The site considered here, on a bacterial cytoplasmic protein, poses a mixed chemical problem. Acidic side chains lie among tyrosines on a surface built from loops, strands and helix, so a binder must compensate charged groups for the water they lose while also fitting against aromatic rings. The binder is a nanobody, and residues are numbered sequentially along each chain, not by an antibody scheme. All structures and effects described are computational predictions, and none has been confirmed by experiment.

Target sequence: MENYVSIVKVENNLSVCFYNSSEKVVAIANKMNEINEDAYMHGYNWEAFFNYYLPKYAPDVLEGMGSDPEAGMYVAYYTLSPETEARAEKLVQVITNLIENEELLYQIIENEGNNISWDN

Starting nanobody sequence: QVQLVESGGGVVQPGRSLRLSCAASGFPFSKNRMGWYRQAPGKQRELVASISRAGFTINYADSVKGRFTISRDNSKNTMYLQMNSLKPEDTAVYYCATHRGTLGGEDVPDHWGQGTQVTVSS

Predicted complex (target, then binder):
């Protein structure tokens, strides 16, 4: 099974990297797009989704968090510290829980997707 | 309107270094993945290096890995290419470009600068 999310540490920085190319994530993204035509889930739209989702559903990861996506990958980054390591681990859990329980994603896209500032 | 202006090119001997700059204006520089490209006479334009908005994701062409370093300063709307250990085969016009994401998950060039000449000769 391909690991779609991981933590990468380089010197004083750490990143949570969420790859949107794995078979499972692609299948989920396709269903999200069937529900809402703006949900083209390239990495910039995963950023748009998490900009909506995290403040509302997991605000404790946000302190010190930046994002640095590209078309094939959502990236959240922090300056490395014990506190930000814990936040990065929590964010990995948040992403994993969404991908492994995708019905929650579909409900959010159906009910709240028009509140998301998609990058289109 | 998007403007990208390259500078820092010149004529240098093999083994020497050059630093290229790309001054950007007319768009939100910090919201754009950027790239350096080059075109040698009679060849197609090729990617040299690309850099994400905050600089955490960087790609290099195999031919320049370990010798070239891409960077950016979002406070100055400027991207850089430090070119060390230059070889005659690095001779080309060097261009900076903005990228945009495609629906297929690729970041591709969108807007181009005018280019700056780099010539490596003994």

At the outset, CDR1 of the nanobody reaches target Glu70, CDR2 gathers around target Asp68, and CDR3 meets target Tyr40, Tyr44 and Ala71. Each variant carries one substitution and is compared with the parent sequence, meaning the highest-ranked design up to that point.

## Serine at 105

The first variant has serine in place of Gly105, a CDR3 residue that only grazes target Ala71 and Gly72. Predicted binding is far weaker, and the parent sequence is kept. The variant cannot be placed on the target with confidence. Glycine may be needed for a close approach or a particular loop conformation, although its sparse contacts establish neither.

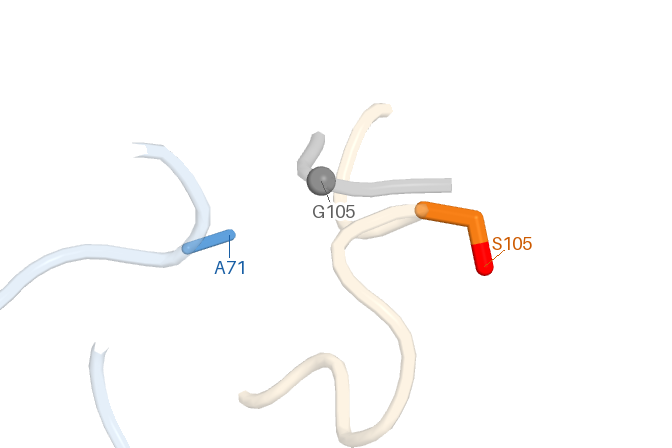
Serine in place of Gly105, overlaid on the parent's pose near target Ala71, with the old residue gray, the new one orange and the target blue. Only one of the repeated predictions is pictured each time, with dashes for its possible hydrogen bonds; only those that persist from model to model count as bonds in the text.

## Aspartate at 55

In CDR2, aspartate in place of Gly55 alters a residue in faint contact with target Asp68. This variant ranks far lower and is set aside. No reliable bound arrangement emerges, but a carboxylate near Asp68 would plausibly be repelled, and the loop may also miss the flexibility of glycine.

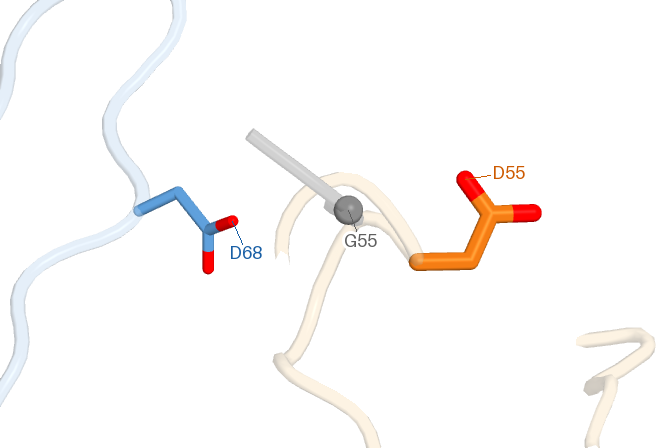
Aspartate in place of Gly55, beside target Asp68.

## Threonine at 53

Binder Arg53, in CDR2, forms a salt bridge with target Glu47, rests against Pro69 and hydrogen-bonds through its backbone to Asp68. Threonine in its place is predicted to weaken binding greatly, so arginine stays. The geometry of the new complex is uncertain. A short, neutral side chain cannot replace the ion pair with Glu47, which is a likely part of the loss.

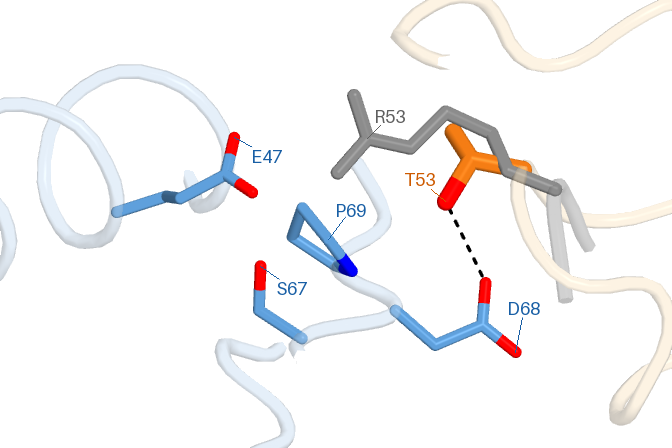
Threonine in place of Arg53, with target Glu47, Asp68 and Pro69.

## Proline at 107

Proline in place of Asp107 changes a CDR3 residue that lies against target Tyr44 and Ala71, hydrogen-bonding to the former and to the backbone of the latter, close to the like charge of Glu70. The variant ranks far below the parent sequence and is dropped. Its position on the target is unresolved. Proline has no polar side chain and restricts the backbone, and either property could be responsible.

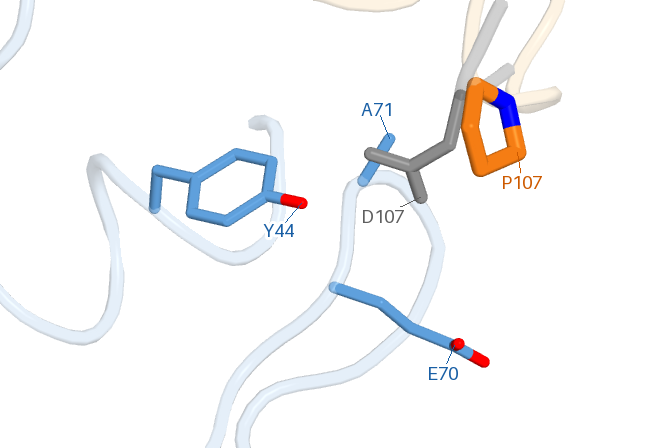
Proline in place of Asp107, overlaid on the parent's pose, with target Tyr44, Glu70 and Ala71.

## Leucine at 56

Binder Phe56, in CDR2, lies against target Asn13, Asp68 and Tyr77, with a backbone hydrogen bond to Asp68. With leucine in its place, predicted binding is stronger, and this variant becomes the parent sequence. Leucine keeps the same partners and the same hydrogen bond, so the contacts alone do not explain the gain. A smaller hydrophobic group may simply fit this space more comfortably than a rigid ring.

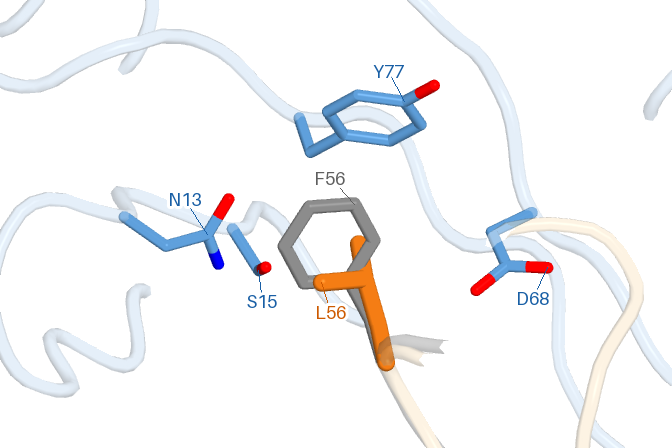
Leucine in place of Phe56, among target Asn13, Ser15, Asp68 and Tyr77.

## Serine at 104

Serine in place of Gly104 adds a small polar side chain at a CDR3 position with no consistent target contact. Predicted binding is essentially unchanged, and the parent sequence retains glycine. The serine just brushes target Tyr40, which suggests that there is room for it but little for it to engage.

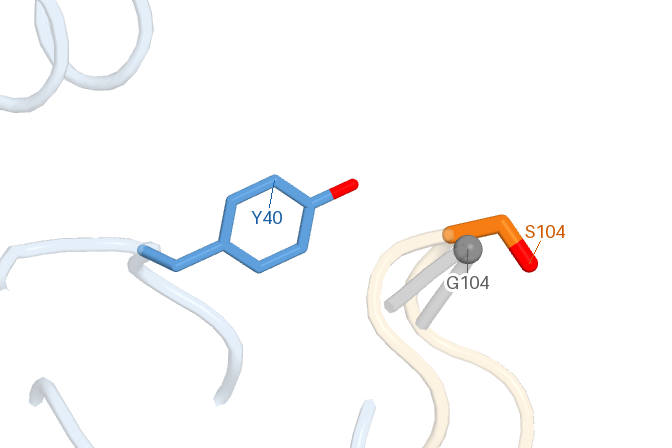
Serine in place of Gly104, near target Tyr40.

## Histidine at 56

Histidine in place of Leu56 puts a polar ring where the binder's leucine meets target Asn13, Asp68 and Tyr77. The substitution is predicted to weaken binding and is not carried forward. Histidine hydrogen-bonds to Asn13 and Asp68 and still contacts Tyr77, while binder Gly55 gains a backbone hydrogen bond to Asp68. These added bonds may fail to repay the cost of stripping water from a polar ring, a cost that leucine largely avoids.

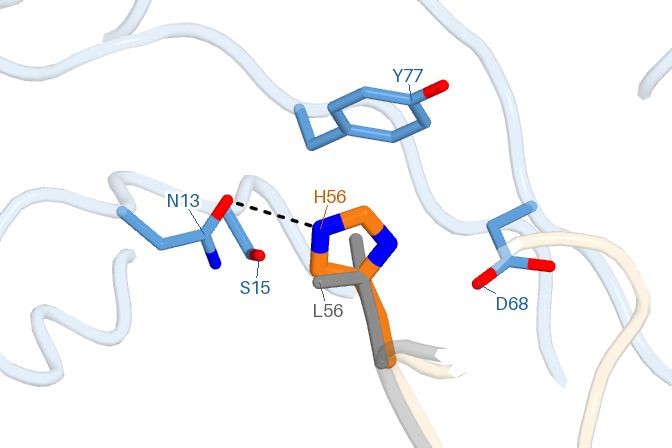
Histidine in place of Leu56, with target Asn13, Ser15, Asp68 and Tyr77.

## Histidine at 54

Binder Ala54 sits in CDR2 against target Asp68 and Tyr77, its backbone hydrogen-bonded to Asp68. A variant with histidine in its place ranks much lower, leaving the parent sequence as it is. The prediction offers no dependable complex. A space suited to a methyl group probably cannot take an imidazole ring without pushing the loop away from Asp68.

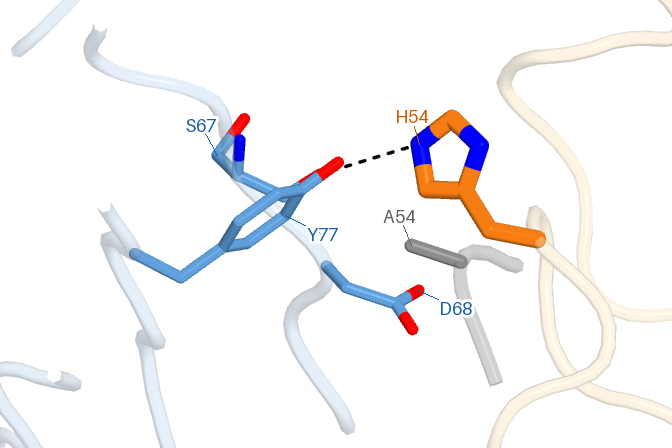
Histidine in place of Ala54, beside target Ser67, Asp68 and Tyr77.

## Proline at 103

Proline in place of Leu103 alters a CDR3 residue that leans on target Tyr40 and makes a backbone hydrogen bond to it. The substitution is predicted to strengthen binding and joins Leu56 in the parent sequence. Proline stays against Tyr40, although the hydrogen bond is gone. Its ring often pairs well with aromatic side chains, and its rigidity may hold the loop nearer the bound shape.

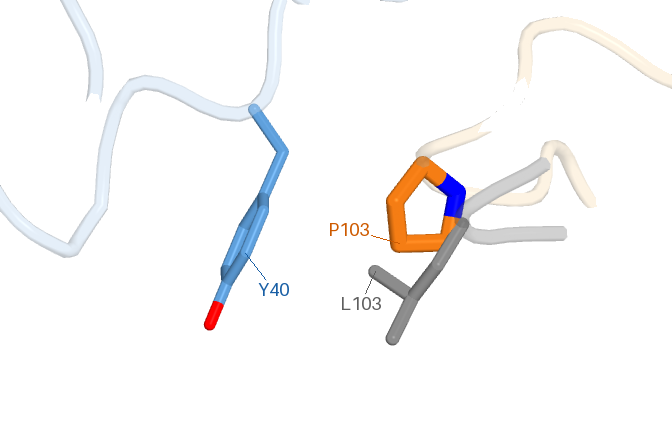
Proline in place of Leu103, next to target Tyr40.

## Alanine at 107

Alanine in place of Asp107 removes the binder carboxylate that hydrogen-bonds to target Tyr44 and the Ala71 backbone and lies near Glu70. Predicted binding is much weaker, so aspartate remains. No trustworthy placement is obtained. Since alanine lacks the backbone restrictions of proline, the lost polar interactions are the likelier common cause, apparently outweighing any relief of repulsion from Glu70.

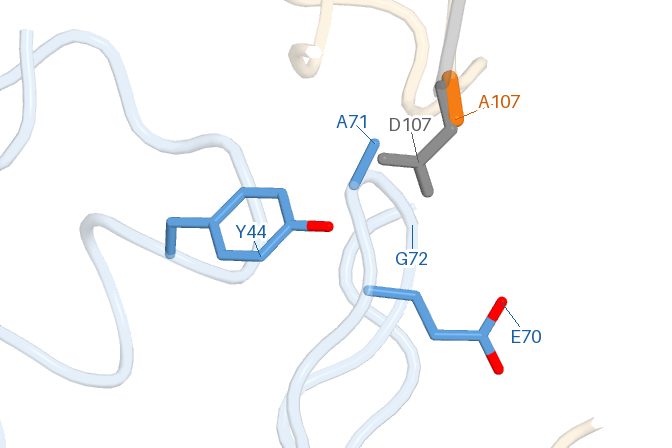
Alanine in place of Asp107, with target Tyr44, Glu70, Ala71 and Gly72.

## Glutamate at 107

Glutamate in place of Asp107 lengthens by one methylene the binder side chain that bonds to target Tyr44 and Ala71. This variant ranks lower and is not adopted. The hydrogen bonds to Tyr44 and the Ala71 backbone persist, and both the glutamate and binder Thr57 now rest against target Glu70. The carboxylate seems to preserve the binding arrangement, while the extra length may strain it or press like charges together.

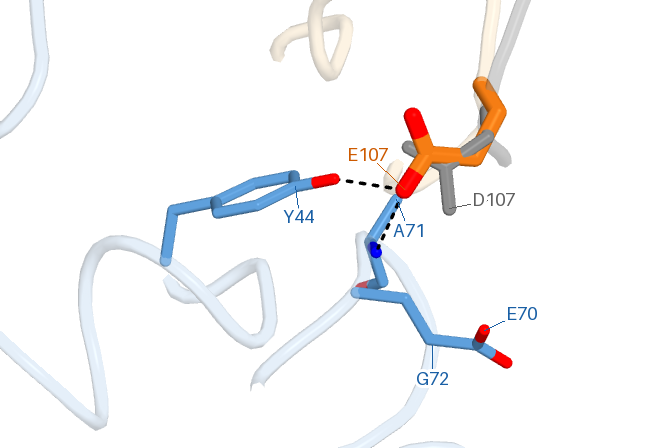
Glutamate in place of Asp107, with target Tyr44, Glu70, Ala71 and Gly72.

## Tyrosine at 57

In the parent sequence, Thr57 of CDR2 makes only glancing contact with target Asp68, Glu70 and Met73. Tyrosine in its place is predicted to weaken binding, and threonine is retained. The tyrosine hydrogen-bonds to target Ser15 and lies against Met73 and Val75. These new contacts do not account for the decline, though accommodating so large a ring may carry a cost of its own.

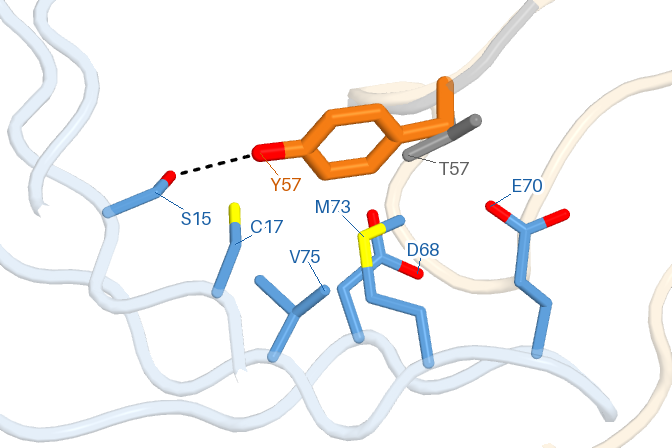
Tyrosine in place of Thr57, among target Ser15, Asp68, Glu70, Met73 and Val75.

## Lysine at 33

Binder Arg33, in CDR1, lies against target Glu70 and forms a salt bridge with it. With lysine in its place the variant ranks higher, and it becomes the parent sequence. Lysine maintains both interactions, and binder Thr57 now settles against target Glu70 and Met73. An ammonium group is more compact than a guanidinium, so it may satisfy the charge while letting neighboring residues fit more closely.

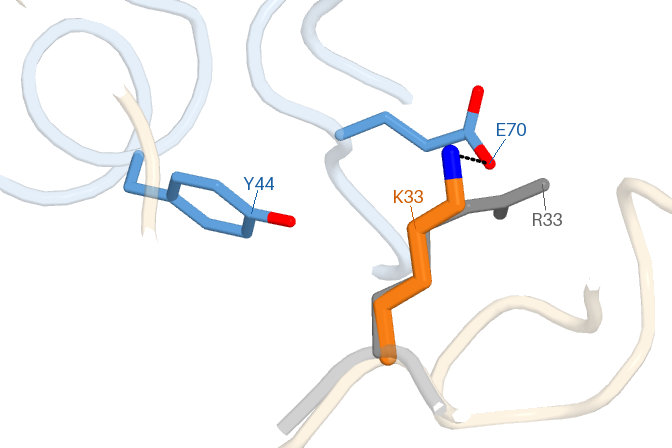
Lysine in place of Arg33, with target Tyr44 and Glu70.

## Tyrosine at 107

Tyrosine in place of Asp107 puts a phenol where the binder's carboxylate engages target Tyr44 and the Ala71 backbone. Predicted binding is far weaker, and the parent sequence stands. The bound orientation is too uncertain for contacts to be assigned. Tyrosine can form hydrogen bonds, but its hydroxyl probably lies too far from the backbone to reproduce those of aspartate.

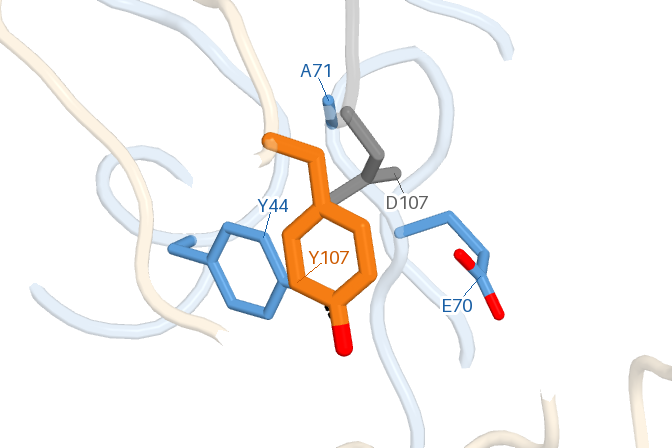
Tyrosine in place of Asp107, near target Tyr44, Glu70 and Ala71.

## Leucine at 103

Leucine in place of Pro103 returns the starting residue to the CDR3 position that rests on target Tyr40, now with Lys33 in the binder. The variant ranks lower, so proline stays. Leucine contacts Tyr40 and recovers the backbone hydrogen bond to it. The preference for proline thus holds with either basic residue at position 33, suggesting that loop shape or ring packing matters more than this bond.

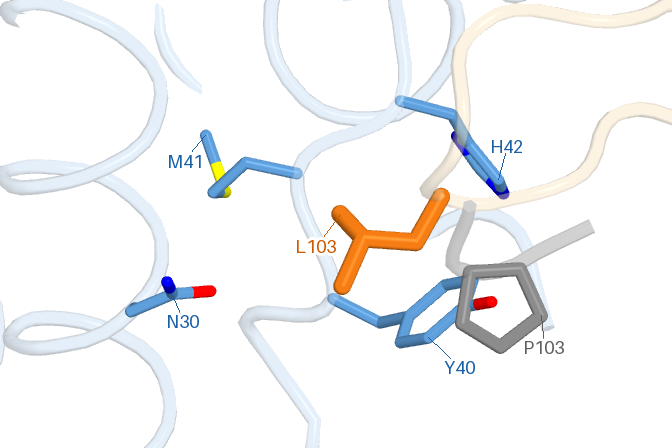
Leucine in place of Pro103, with target Asn30, Tyr40, Met41 and His42.

## Arginine at 55

Arginine in place of Gly55 brings a positive charge to the CDR2 position that skims target Asp68. The substitution is predicted to weaken binding, and glycine is kept. Arginine forms no salt bridge and likewise only skims Asp68, while binder Arg53 loses a contact with target Tyr44. Because both charges are disfavored here, glycine probably serves the conformation of the loop, with repulsion perhaps adding to the larger penalty for aspartate.

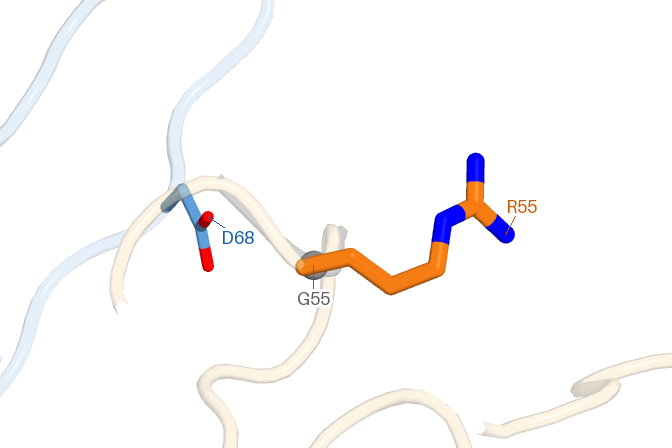
Arginine in place of Gly55, beside target Asp68.

## Tryptophan at 107

Tryptophan in place of Asp107 exchanges the binder's hydrogen-bonding partner for target Tyr44 and Ala71 for an indole. This variant ranks far lower and is discarded. It has no well-defined position on the target. As with tyrosine, any aromatic contact with Tyr44 seems unable to offset the added bulk and the missing carboxylate.

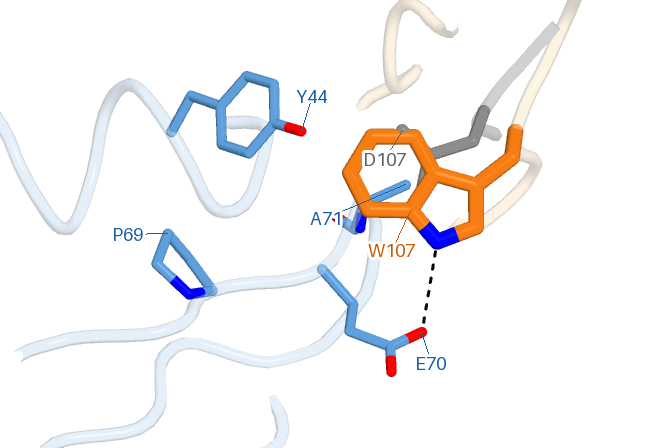
Tryptophan in place of Asp107, with target Tyr44, Pro69, Glu70 and Ala71.

## Lysine at 105

Binder Gly105, in CDR3, lightly touches target His42, Ala71 and Gly72 in the parent sequence. With lysine in its place, predicted binding is much weaker, and the substitution is rejected. Lysine finds no stable partner. Binder Arg53 gains hydrogen bonds to target Ser67, and the backbone of binder Gly104 bonds to target Tyr40, but both Arg53 and Asp107 lose their hold on target Tyr44. Together with the serine result, this suggests that a side chain here disturbs the seating of CDR3.

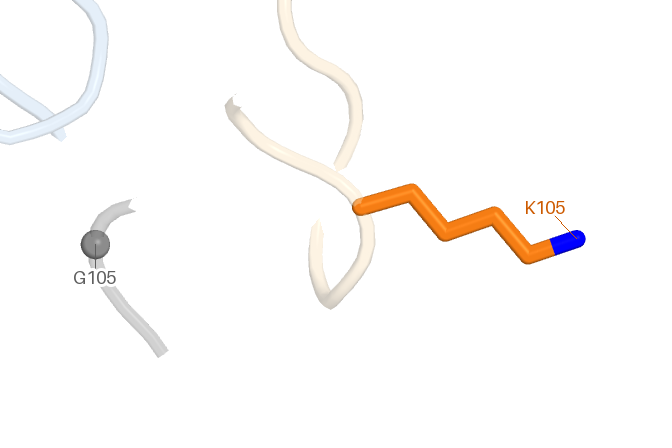
Lysine in place of Gly105, with the parent binder overlaid on the variant's pose.

## What the site asks of a binder

The highest-ranked design combines lysine in place of Arg33, leucine in place of Phe56 and proline in place of Leu103. Its predicted binding is far stronger than that of the starting nanobody, and its interface is modelled with confidence.

Its sequence is: QVQLVESGGGVVQPGRSLRLSCAASGFPFSKNKMGWYRQAPGKQRELVASISRAGLTINYADSVKGRFTISRDNSKNTMYLQMNSLKPEDTAVYYCATHRGTPGGEDVPDHWGQGTQVTVSS

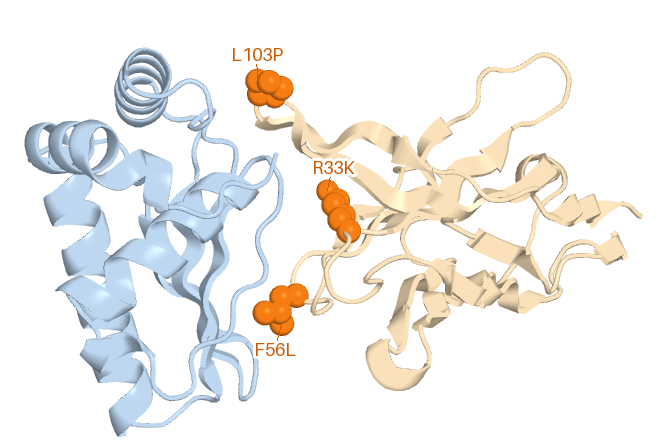
The whole complex, with the target pale blue, the binder pale orange and the side chains that differ from the start shown as orange spheres.

The predictions favor a binder that meets the target's glutamates with positive charge, using lysine at position 33 for Glu70 and arginine at 53 for Glu47. Target Asp68 is held instead by hydrogen bonds from binder Ser52 and the backbone at 53, 54 and 56. Against the target's tyrosines, modest nonpolar side chains are preferred: alanine at 54 and leucine at 56 for Tyr77, and proline at 103 for Tyr40. At binder position 107, aspartate engages target Tyr44 and the Ala71 backbone and outranks every alternative tried, with glutamate the least damaging.

The predictions disfavor replacing the binder's glycines at 55 and 105, placing the tested aromatic rings at 54, 56, 57 or 107, and giving up the charged side chains at 53 or 107. Extra hydrogen bonds alone are a poor guide on this surface, since several variants gain them and still rank lower. Predicted binding is strongest when compact side chains preserve the existing charge pairs and the close fit of the loops.